Target, a VOC family protein from Hungatella: MEFTPYIRFNGSCREAVEFYAKAFGAEQPKFLTFGESGENPAWPMPEEAKKLIMHTEITVKGKKLMFSDTFPGMPYEQGNHITIALMPEDEETARNIFRHLKEGGKAEMELSETAWSSCFGMVTDRYGIGWQINVLREH

Starting antibody Fv, numbered sequentially along each chain: VH: QVQLVQSGAEVKKPGSSVKVSCKVSGGSISKRGINWVRQAPGQGLEWMGRIYPKVDFTNYAQKFQGRVTITADESTSTAYMELSSLRSEDTAVYYCARGTFIEALEIWGQGTMVTVSS VL: DIQMTQSPSSLSASVGDRVTITCQASQDIQSFLNWYQHKPGKAPNLLISDATSLLTGVPSRFSGSGSGTHFTFTISSLQPEDIATYYCQHGNFMDPVTFGQGTKLEIK

Folding the sequences together gives this model.
């Protein structure tokens, strides 16, 4: 059994995932839109839905993150009670990722040494997604 | 006109694997879900899984998780379903089908009979 | 997983009769339900998508209705060529595809 984050957006998926690919150094993502995947004449979809992302993903150090937009009319609520913890192998990587994620966002806690981490920080990015950066002391 | 053309009938021994192909002609395999559905004699339709080839996104029915592998080759416009550790209960007609985003399966292959016998 | 329960499992009717088959979902699936006709020796044939939308070329005697958890498939005037097994099915790109157990339709 494997847990994979699946993050939904309300129209900003393409821009957010391109931003994450740069921040994490991932390969350029491929996107599948609702328009190219599923419309037929019997039940045409709203024009605004056609460009929205049905599915995309990135791989960072062998781990997947998955993403989509929300189809128009479906419920969407952005919460703040779940964050994604990143555990970079060193402080240089941590600082680079944190700097990228912080651009246009808000550092909830700037990177610093703590009792449990040599480099720990918390950021809400410009798309409203919460991240923790945590470099483990042993490596 | 889009058509799905499947590989021919197969007879297999228990414990072996089968790999059924599904070629899309008259269109691209890339953007639509390619679903695999089977029907054993006297039974209903049973979904096995699907792939969205453009993004290599797969989903499997829980019953087949660990035994089924669904892949696609965009260069040949062909999807594949491989079922391993075959048992006599896996004797069935296997269909590929192309759906919409609500998985309304509009276009079906002709079916591939797989017989598993000693 | 979402479960689809069809009723009845089999049905006998006369030519010209109105035939009704129902399908219940274990949770709210909005209108994401499709109906199929399946005849022996042939691939299944999609008749109705999105609960109510008749596919091109499907005779107007076939119809579907419902939303949420309760759906109905109707043949307004049964014809001899309508002998088949009928399935409801739920799916979308996020969910596993789920078929009902089928309804075998026979002519008296």
């Amino acid at each position: 059994m494997e847990f994979t984050p699946y993050i939904r957006f309300n129209g900003s998926c393409r821009e957010a995932v391109e931003f994450y690919a740069k921040a994490f150094g991932a390969e350029q993502p491929k996107f599948l839109t609702f328009g190219e995947s599923g419309e037929n004449p019997a039940w045409p979809m709203p024009e605004e839905a056609k460009k929205l992302i049905m599915h995309t993903e990135i791989t960072v150090k062998g781990k997947k993150l998955m993403f989509s937009d929300t189809f128009p009319g479906m419920p969407y609520e952005q919460g703040n009670h779940i964050t994604i913890a990143l555990m970079p192998e060193d402080e240089e990587t941590a600082r680079n990722i944190f700097r990228h994620l912080k651009e246009g966002g808000k550092a909830e806690m700037e990177l610093s040494e703590t009792a449990w981490s040599s480099c720990f920080g918390m950021v809400t990015d410009r798309y409203g997604i919460g991240w923790q950066i945590n470099v483990l002391r042993e490596h | 006109q889009v058509q799905l053309v499947q590989s021919g009938a197969e007879v297999k021994k228990p414990g072996s694997s089968v790999k059924v192909s599904c070629k899309v002609s008259g269109g691209s395999i890339s953007k639509r879900g390619i679903n695999w559905v089977r029907q054993a004699p006297g039974q209903g339709l049973e979904w096995m899984g699907r792939i969205y080839p453009k993004v290599d996104f797969t989903n499997y029915a829980q019953k087949f998780q660990g035994r089924v592998t669904i892949t696609a080759d965009e260069s040949t416009s062909t999807a594949y379903m491989e079922l391993s550790s075959l048992r006599s209960e896996d004797t069935a007609v296997y269909y590929c089908a192309r759906g919409t985003f609500i998985e309304a399966l509009e276009i079906w292959g002709q079916g591939t009979m797989v017989t598993v016998s000693s | 997983d979402i479960q689809m329960t069809q009723s009845p499992s089999s049905l006998s009717a006369s030519v010209g009769d109105r035939v009704t088959i129902t399908c219940q979902a274990s949770q709210d699936i909005q209108s994401f339900l499709n109906w199929y006709q399946h005849k022996p020796g042939k691939a299944p044939n999609l008749l109705i998508s999105d609960a109510t939308s008749l596919l091109t070329g499907v005779p107007s005697r076939f119809s579907g209705s419902g939303s949420g958890t309760h759906f109905t498939f109707t043949i307004s005037s049964l014809q001899p060529e309508d002998i088949a097994t009928y399935y409801c099915q739920h799916g979308n790109f996020m969910d596993p595809v789920t078929f009902g157990q089928g309804t075998k339709l026979e002519i008296k």

All structures and outcomes here come from computational prediction, not from laboratory measurement.

## Mutant 1

The heavy Thr100→Asn + heavy Ala104→Ile mutant is predicted to bind far more strongly than the starting design, and becomes the reference. In CDR-H3, Asn100 keeps threonine's contact with target Gly38 but leaves Trp43, while Ile104 only grazes target Asn40 and Trp43. Elsewhere, heavy Phe101 reaches target Met54, and heavy Lys31 gains a backbone hydrogen bond to target Ser37. The benefit may therefore lie in how the loops settle, and neither substitution can be credited alone.

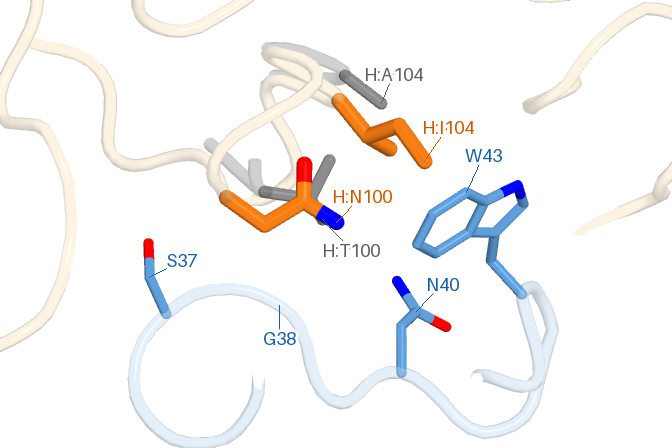
Heavy Thr100→Asn + heavy Ala104→Ile, with old side chains in gray, new ones in orange, and target Ser37, Gly38, Asn40 and Trp43 in blue. The close-ups each come from a single predicted structure, whose polar contacts are dashed; the discussion ignores those that don't recur across predictions.

## Mutant 2

The modeled complex suggests that heavy Lys31→Glu + heavy Glu106→Tyr greatly loosens binding relative to the reference. Position 31 in CDR-H1 still rests against target Leu32 and Glu36, but loses its bond to Ser37 and now places a negative charge beside that of Glu36. Repulsion is a plausible cause, although the CDR-H3 change may contribute. There, tyrosine skims target Asn40 much as glutamate does.

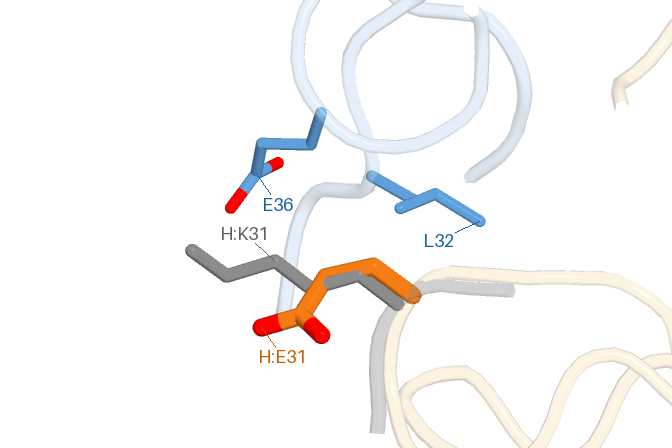
Heavy Lys31→Glu beside target Leu32 and Glu36.

## Mutant 3

With light Asp50→Gly + light Phe93→Tyr, the binder is expected to grip the target about as well as the reference, which is retained. Glycine in CDR-L2 gives up aspartate's hydrogen bond and packing with target Trp43, while tyrosine in CDR-L3 preserves the aromatic contact with target Phe34 and Met54. The aspartate's interactions appear dispensable, unless the tyrosine offsets their loss.

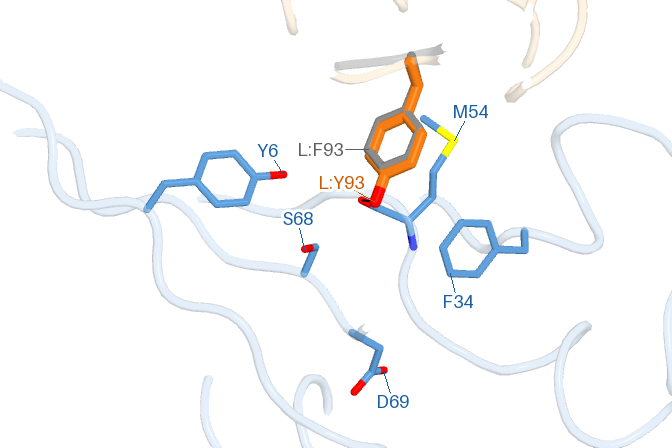
Light Phe93→Tyr among target Tyr6, Phe34, Met54, Ser68 and Asp69.

## Mutant 4

In the heavy Arg32→Ala + light Phe93→Met mutant, the predicted interaction is much weaker than in the reference. Arg32 in CDR-H1 lies against target Ser37 and hydrogen-bonds to the backbone of Ser37 and Glu39, whereas alanine makes no lasting contact. Light Met93 keeps target Met54 but trades Phe34 for His55. Losing arginine's hold on the backbone likely matters, though the two effects are not separated.

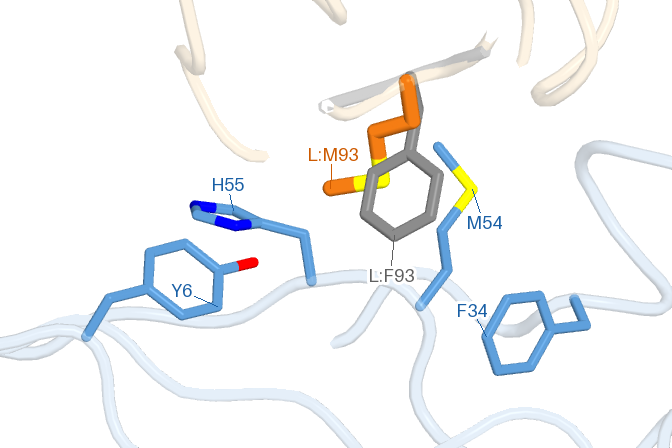
Light Phe93→Met with target Tyr6, Phe34, Met54 and His55.

## Mutant 5

The heavy Lys31→Thr + light Phe93→Lys mutant is computed to engage the target more strongly than the reference, and replaces it. Heavy Thr31 stays against target Leu32 and Glu36, bonding to the Glu36 backbone instead of to Ser37. Light Lys93 leaves target Phe34, remains against Met54, and adds hydrogen bonds to Tyr6, Ser68 and the Met54 backbone. Lysine seems suited to this site because its hydrocarbon stem can pack while its amine reaches oxygen atoms. Heavy Asn100 also gains a bond to the target Gly38 backbone, so both chains may contribute.

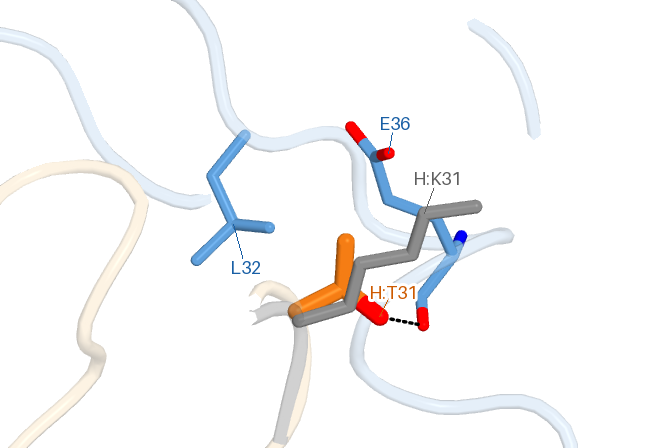
Heavy Lys31→Thr beside target Leu32 and Glu36.

## Mutant 6

The light Ser49→Pro + light Leu55→Gln mutant is predicted to bind more strongly, and is carried forward as the reference. At framework position 49, proline sits against target Ala42, which serine only brushes, and light Ser53 joins that contact. Neither leucine nor glutamine at position 55 in CDR-L2 touches the target consistently. Closer packing around the alanine methyl group is the simplest explanation, but an indirect effect of glutamine remains possible.

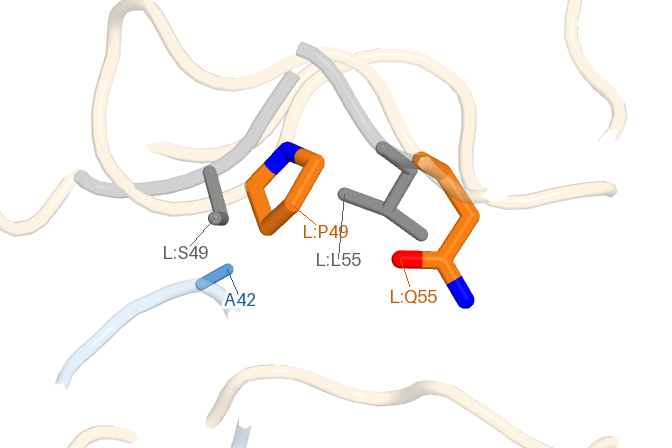
Light Ser49→Pro + light Leu55→Gln, shown with target Ala42.

## Mutant 7

Modeling suggests that heavy Phe57→Leu + heavy Ile102→Leu sharply loosens binding compared with the reference. Position 57 in CDR-H2 still meets target His55, and position 102 in CDR-H3 still meets target Trp43. However, heavy Arg32 loses its bonds to the backbone of target Glu36 and Glu39, and heavy Phe101 loses its main-chain bond with target Ser37. Removing a flat ring or moving a side-chain branch may unsettle the neighboring loops.

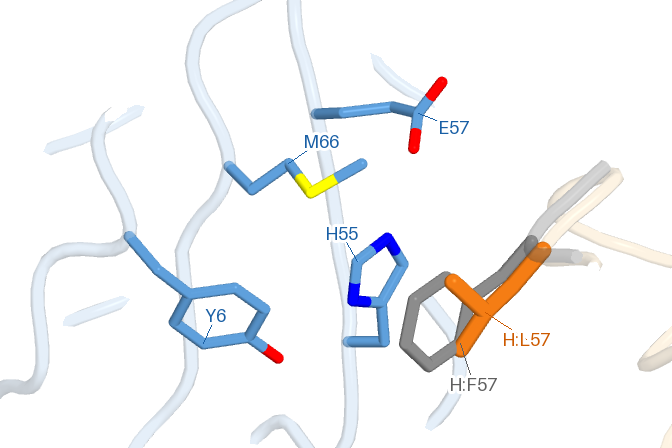
Heavy Phe57→Leu near target Tyr6, His55, Glu57 and Met66.

## Mutant 8

With heavy Arg32→Val + heavy Phe57→Tyr, the binder's predicted grip is worse than that of the reference. Valine, short and nonpolar, loses arginine's contacts with target Glu36, Ser37 and Glu39. Tyrosine keeps target His55 and extends to Tyr6 and Met66, but this broader packing apparently does not make up for the missing arginine.

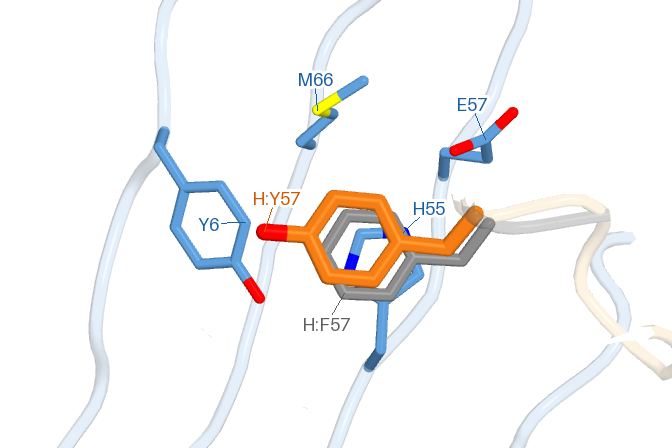
Heavy Phe57→Tyr near target Tyr6, His55, Glu57 and Met66.

## Mutant 9

In the heavy Phe57→Ile + light Phe32→Tyr mutant, the modeled interaction is greatly weakened relative to the reference. Isoleucine maintains contact with target His55, as the CDR-L1 tyrosine does with target Trp43, so the contacts do not explain the drop. One possibility is that a branched aliphatic group fits the histidine ring less well than an aromatic group does.

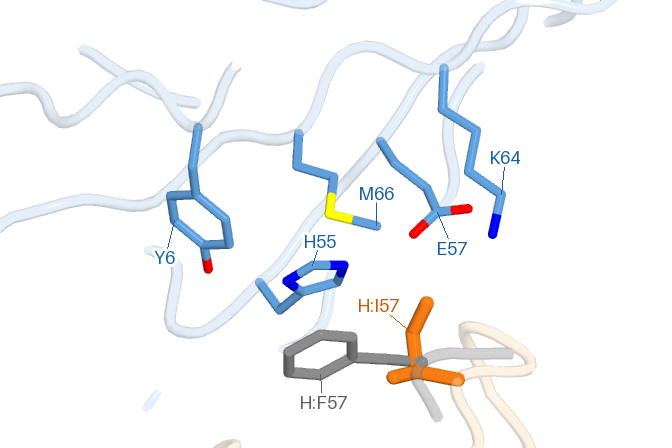
Heavy Phe57→Ile with target Tyr6, His55, Glu57, Lys64 and Met66.

## Mutant 10

The heavy Glu106→Lys + light Lys93→Gln mutant is expected to engage the target far less strongly than the reference. The charge reversal at heavy 106 removes a hydrogen bond to target Asn40. Light Gln93, shorter than lysine and uncharged, still touches target Met54 but bonds neither to its backbone nor to Tyr6 or Ser68. Polar contacts disappear at both sites, and either loss could be responsible.

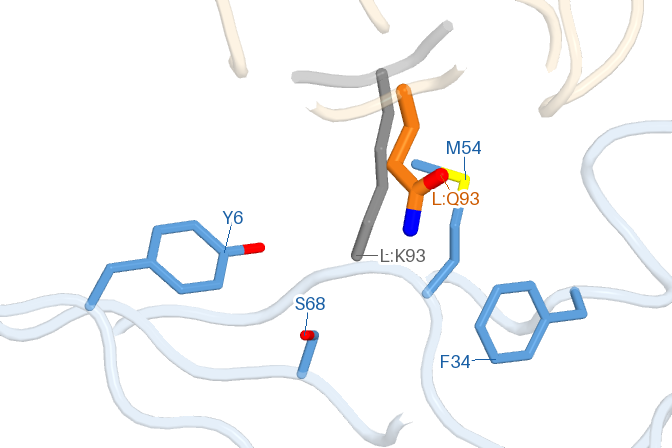
Light Lys93→Gln among target Tyr6, Phe34, Met54 and Ser68.

## Mutant 11

The heavy Arg32→Ile + light Pro49→Ser mutant is predicted to bind much less strongly than the reference. Isoleucine's side chain cannot reproduce arginine's hydrogen bonds to target Glu36 and Glu39, and heavy Asn100 and Phe101 lose their bonds to the same backbone stretch. The return to serine also reduces contact with target Ala42. Both substitutions plausibly carry a cost.

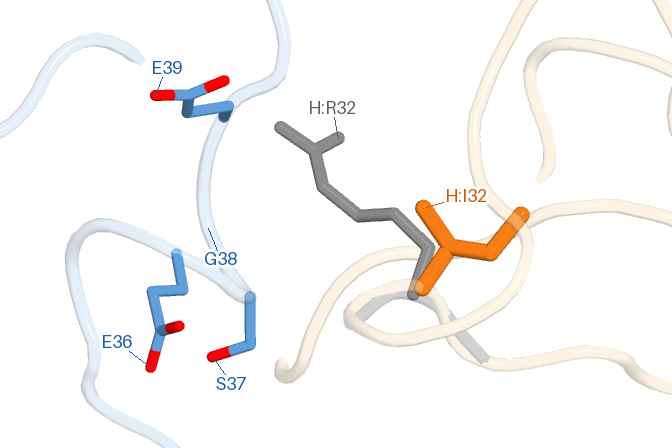
Heavy Arg32→Ile beside target Glu36, Ser37, Gly38 and Glu39.

## Mutant 12

The modeled complex suggests that heavy Phe57→Tyr + heavy Ile102→Val leaves binding essentially unchanged, and the reference stands. Tyrosine takes over the contact with target His55, and valine the contact with target Trp43. The pair may be tolerated because it conserves shape, with an aromatic ring at heavy 57 and a β-branched side chain at heavy 102.

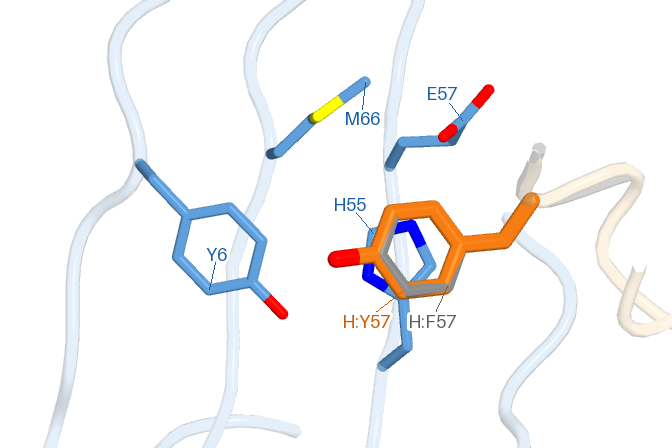
Heavy Phe57→Tyr with target Tyr6, His55, Glu57 and Met66.

## Mutant 13

With light Gln30→Ile + light Asp50→Tyr, the computed grip is about the same, and the reference is kept. Position 30 in CDR-L1 stays at the fringe of target Met74, and tyrosine lies against target Trp43 as aspartate does. A larger, aromatic neighbor for this tryptophan brings no evident advantage in this pairing.

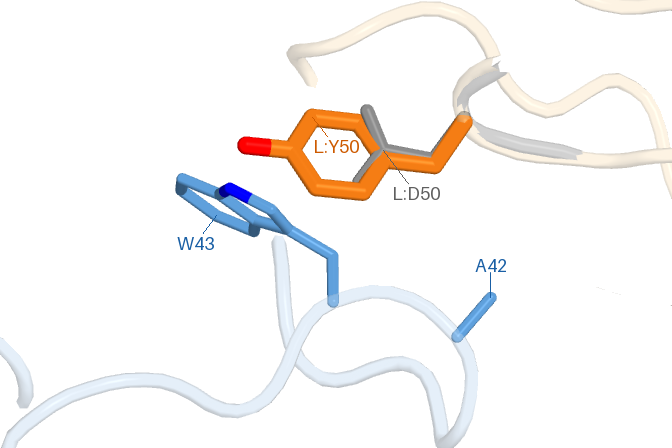
Light Asp50→Tyr beside target Ala42 and Trp43.

## Mutant 14

In the heavy Arg32→Thr + light Gln30→Met mutant, the predicted interaction falls far below that of the reference. Threonine is polar but seemingly too short to replace arginine along target Glu36, Ser37 and Glu39, and heavy Phe101 loses its main-chain bond with target Ser37. Light Met30 and Phe32 now settle against target Met74, apparently without compensating.

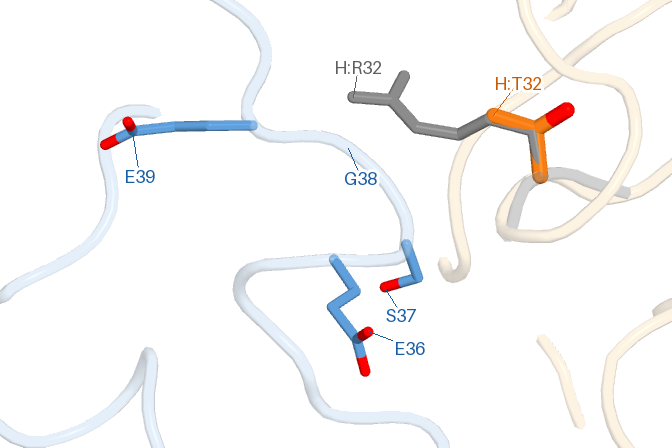
Heavy Arg32→Thr beside target Glu36, Ser37, Gly38 and Glu39.

## Mutant 15

The heavy Asn100→Arg + heavy Glu106→Asp mutant is modeled as engaging the target far less strongly than the reference. Heavy Arg100 bonds to the target backbone at Glu39 instead of Gly38, while heavy Arg32 and Phe101 lose their bonds to this segment, perhaps because the arginines compete. Heavy Asp106 keeps the charge but, one methylene shorter, no longer holds target Asn40.

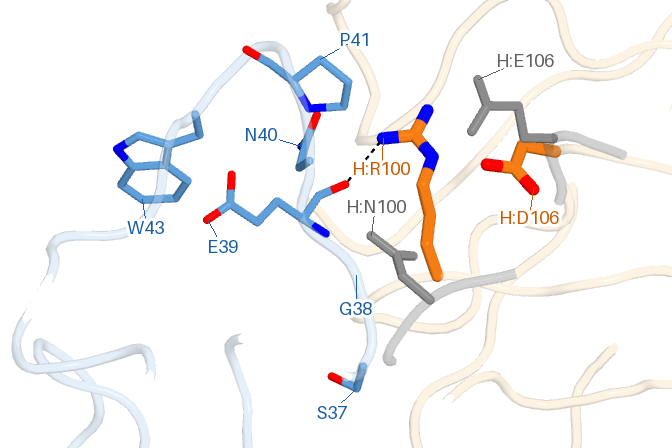
Heavy Asn100→Arg + heavy Glu106→Asp, with target Ser37 through Pro41 and Trp43.

## Final design and target preferences

The best design is mutant 6, predicted to bind far more strongly than the start, with a confidently modeled interface. It carries heavy Lys31→Thr + Thr100→Asn + Ala104→Ile and light Ser49→Pro + Leu55→Gln + Phe93→Lys.

Final sequence: VH: QVQLVQSGAEVKKPGSSVKVSCKVSGGSISTRGINWVRQAPGQGLEWMGRIYPKVDFTNYAQKFQGRVTITADESTSTAYMELSSLRSEDTAVYYCARGNFIEILEIWGQGTMVTVSS VL: DIQMTQSPSSLSASVGDRVTITCQASQDIQSFLNWYQHKPGKAPNLLIPDATSLQTGVPSRFSGSGSGTHFTFTISSLQPEDIATYYCQHGNKMDPVTFGQGTKLEIK

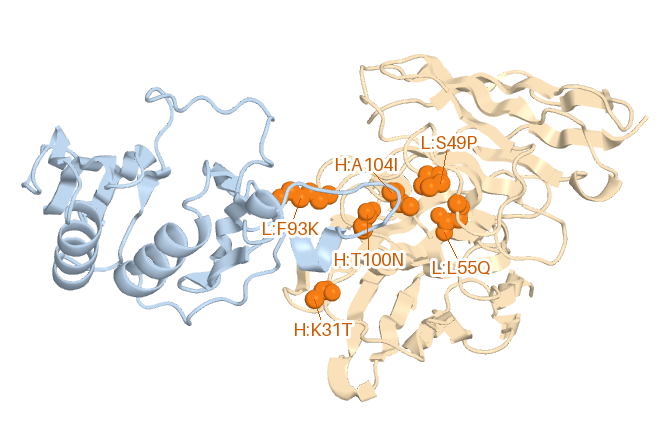
The final complex, with the target in pale blue, the binder in pale orange, and side chains that differ from the start as orange spheres.

The predictions favor a binder that hydrogen-bonds along target Glu36 to Asn40. Heavy Arg32, a long donor, appears central, since every mutant lacking it fares worse, though each carries a second substitution. It is supported by compact polar residues at heavy 31 and 100, glutamate at heavy 106, and a salt bridge from heavy Lys54 to target Glu36. At light 93, lysine is favored for reaching target Tyr6, Ser68 and the Met54 backbone.

For packing, the favored designs have an aromatic ring at heavy 57 against target His55, isoleucine or valine at heavy 102 against target Trp43, and proline at light 49 against target Ala42. Heavy Phe101 sits among target Phe34, Trp43, Met45, Met54 and Phe71, and heavy Tyr52 and Val55 cover target Leu32, although these binder positions, like heavy 54, are untested. Light 30 and 50 appear permissive.

The predictions argue against a negative charge at heavy 31, aliphatic residues at heavy 57, a second arginine at heavy 100, and trading hydrogen bonds to the target backbone for extra peripheral packing.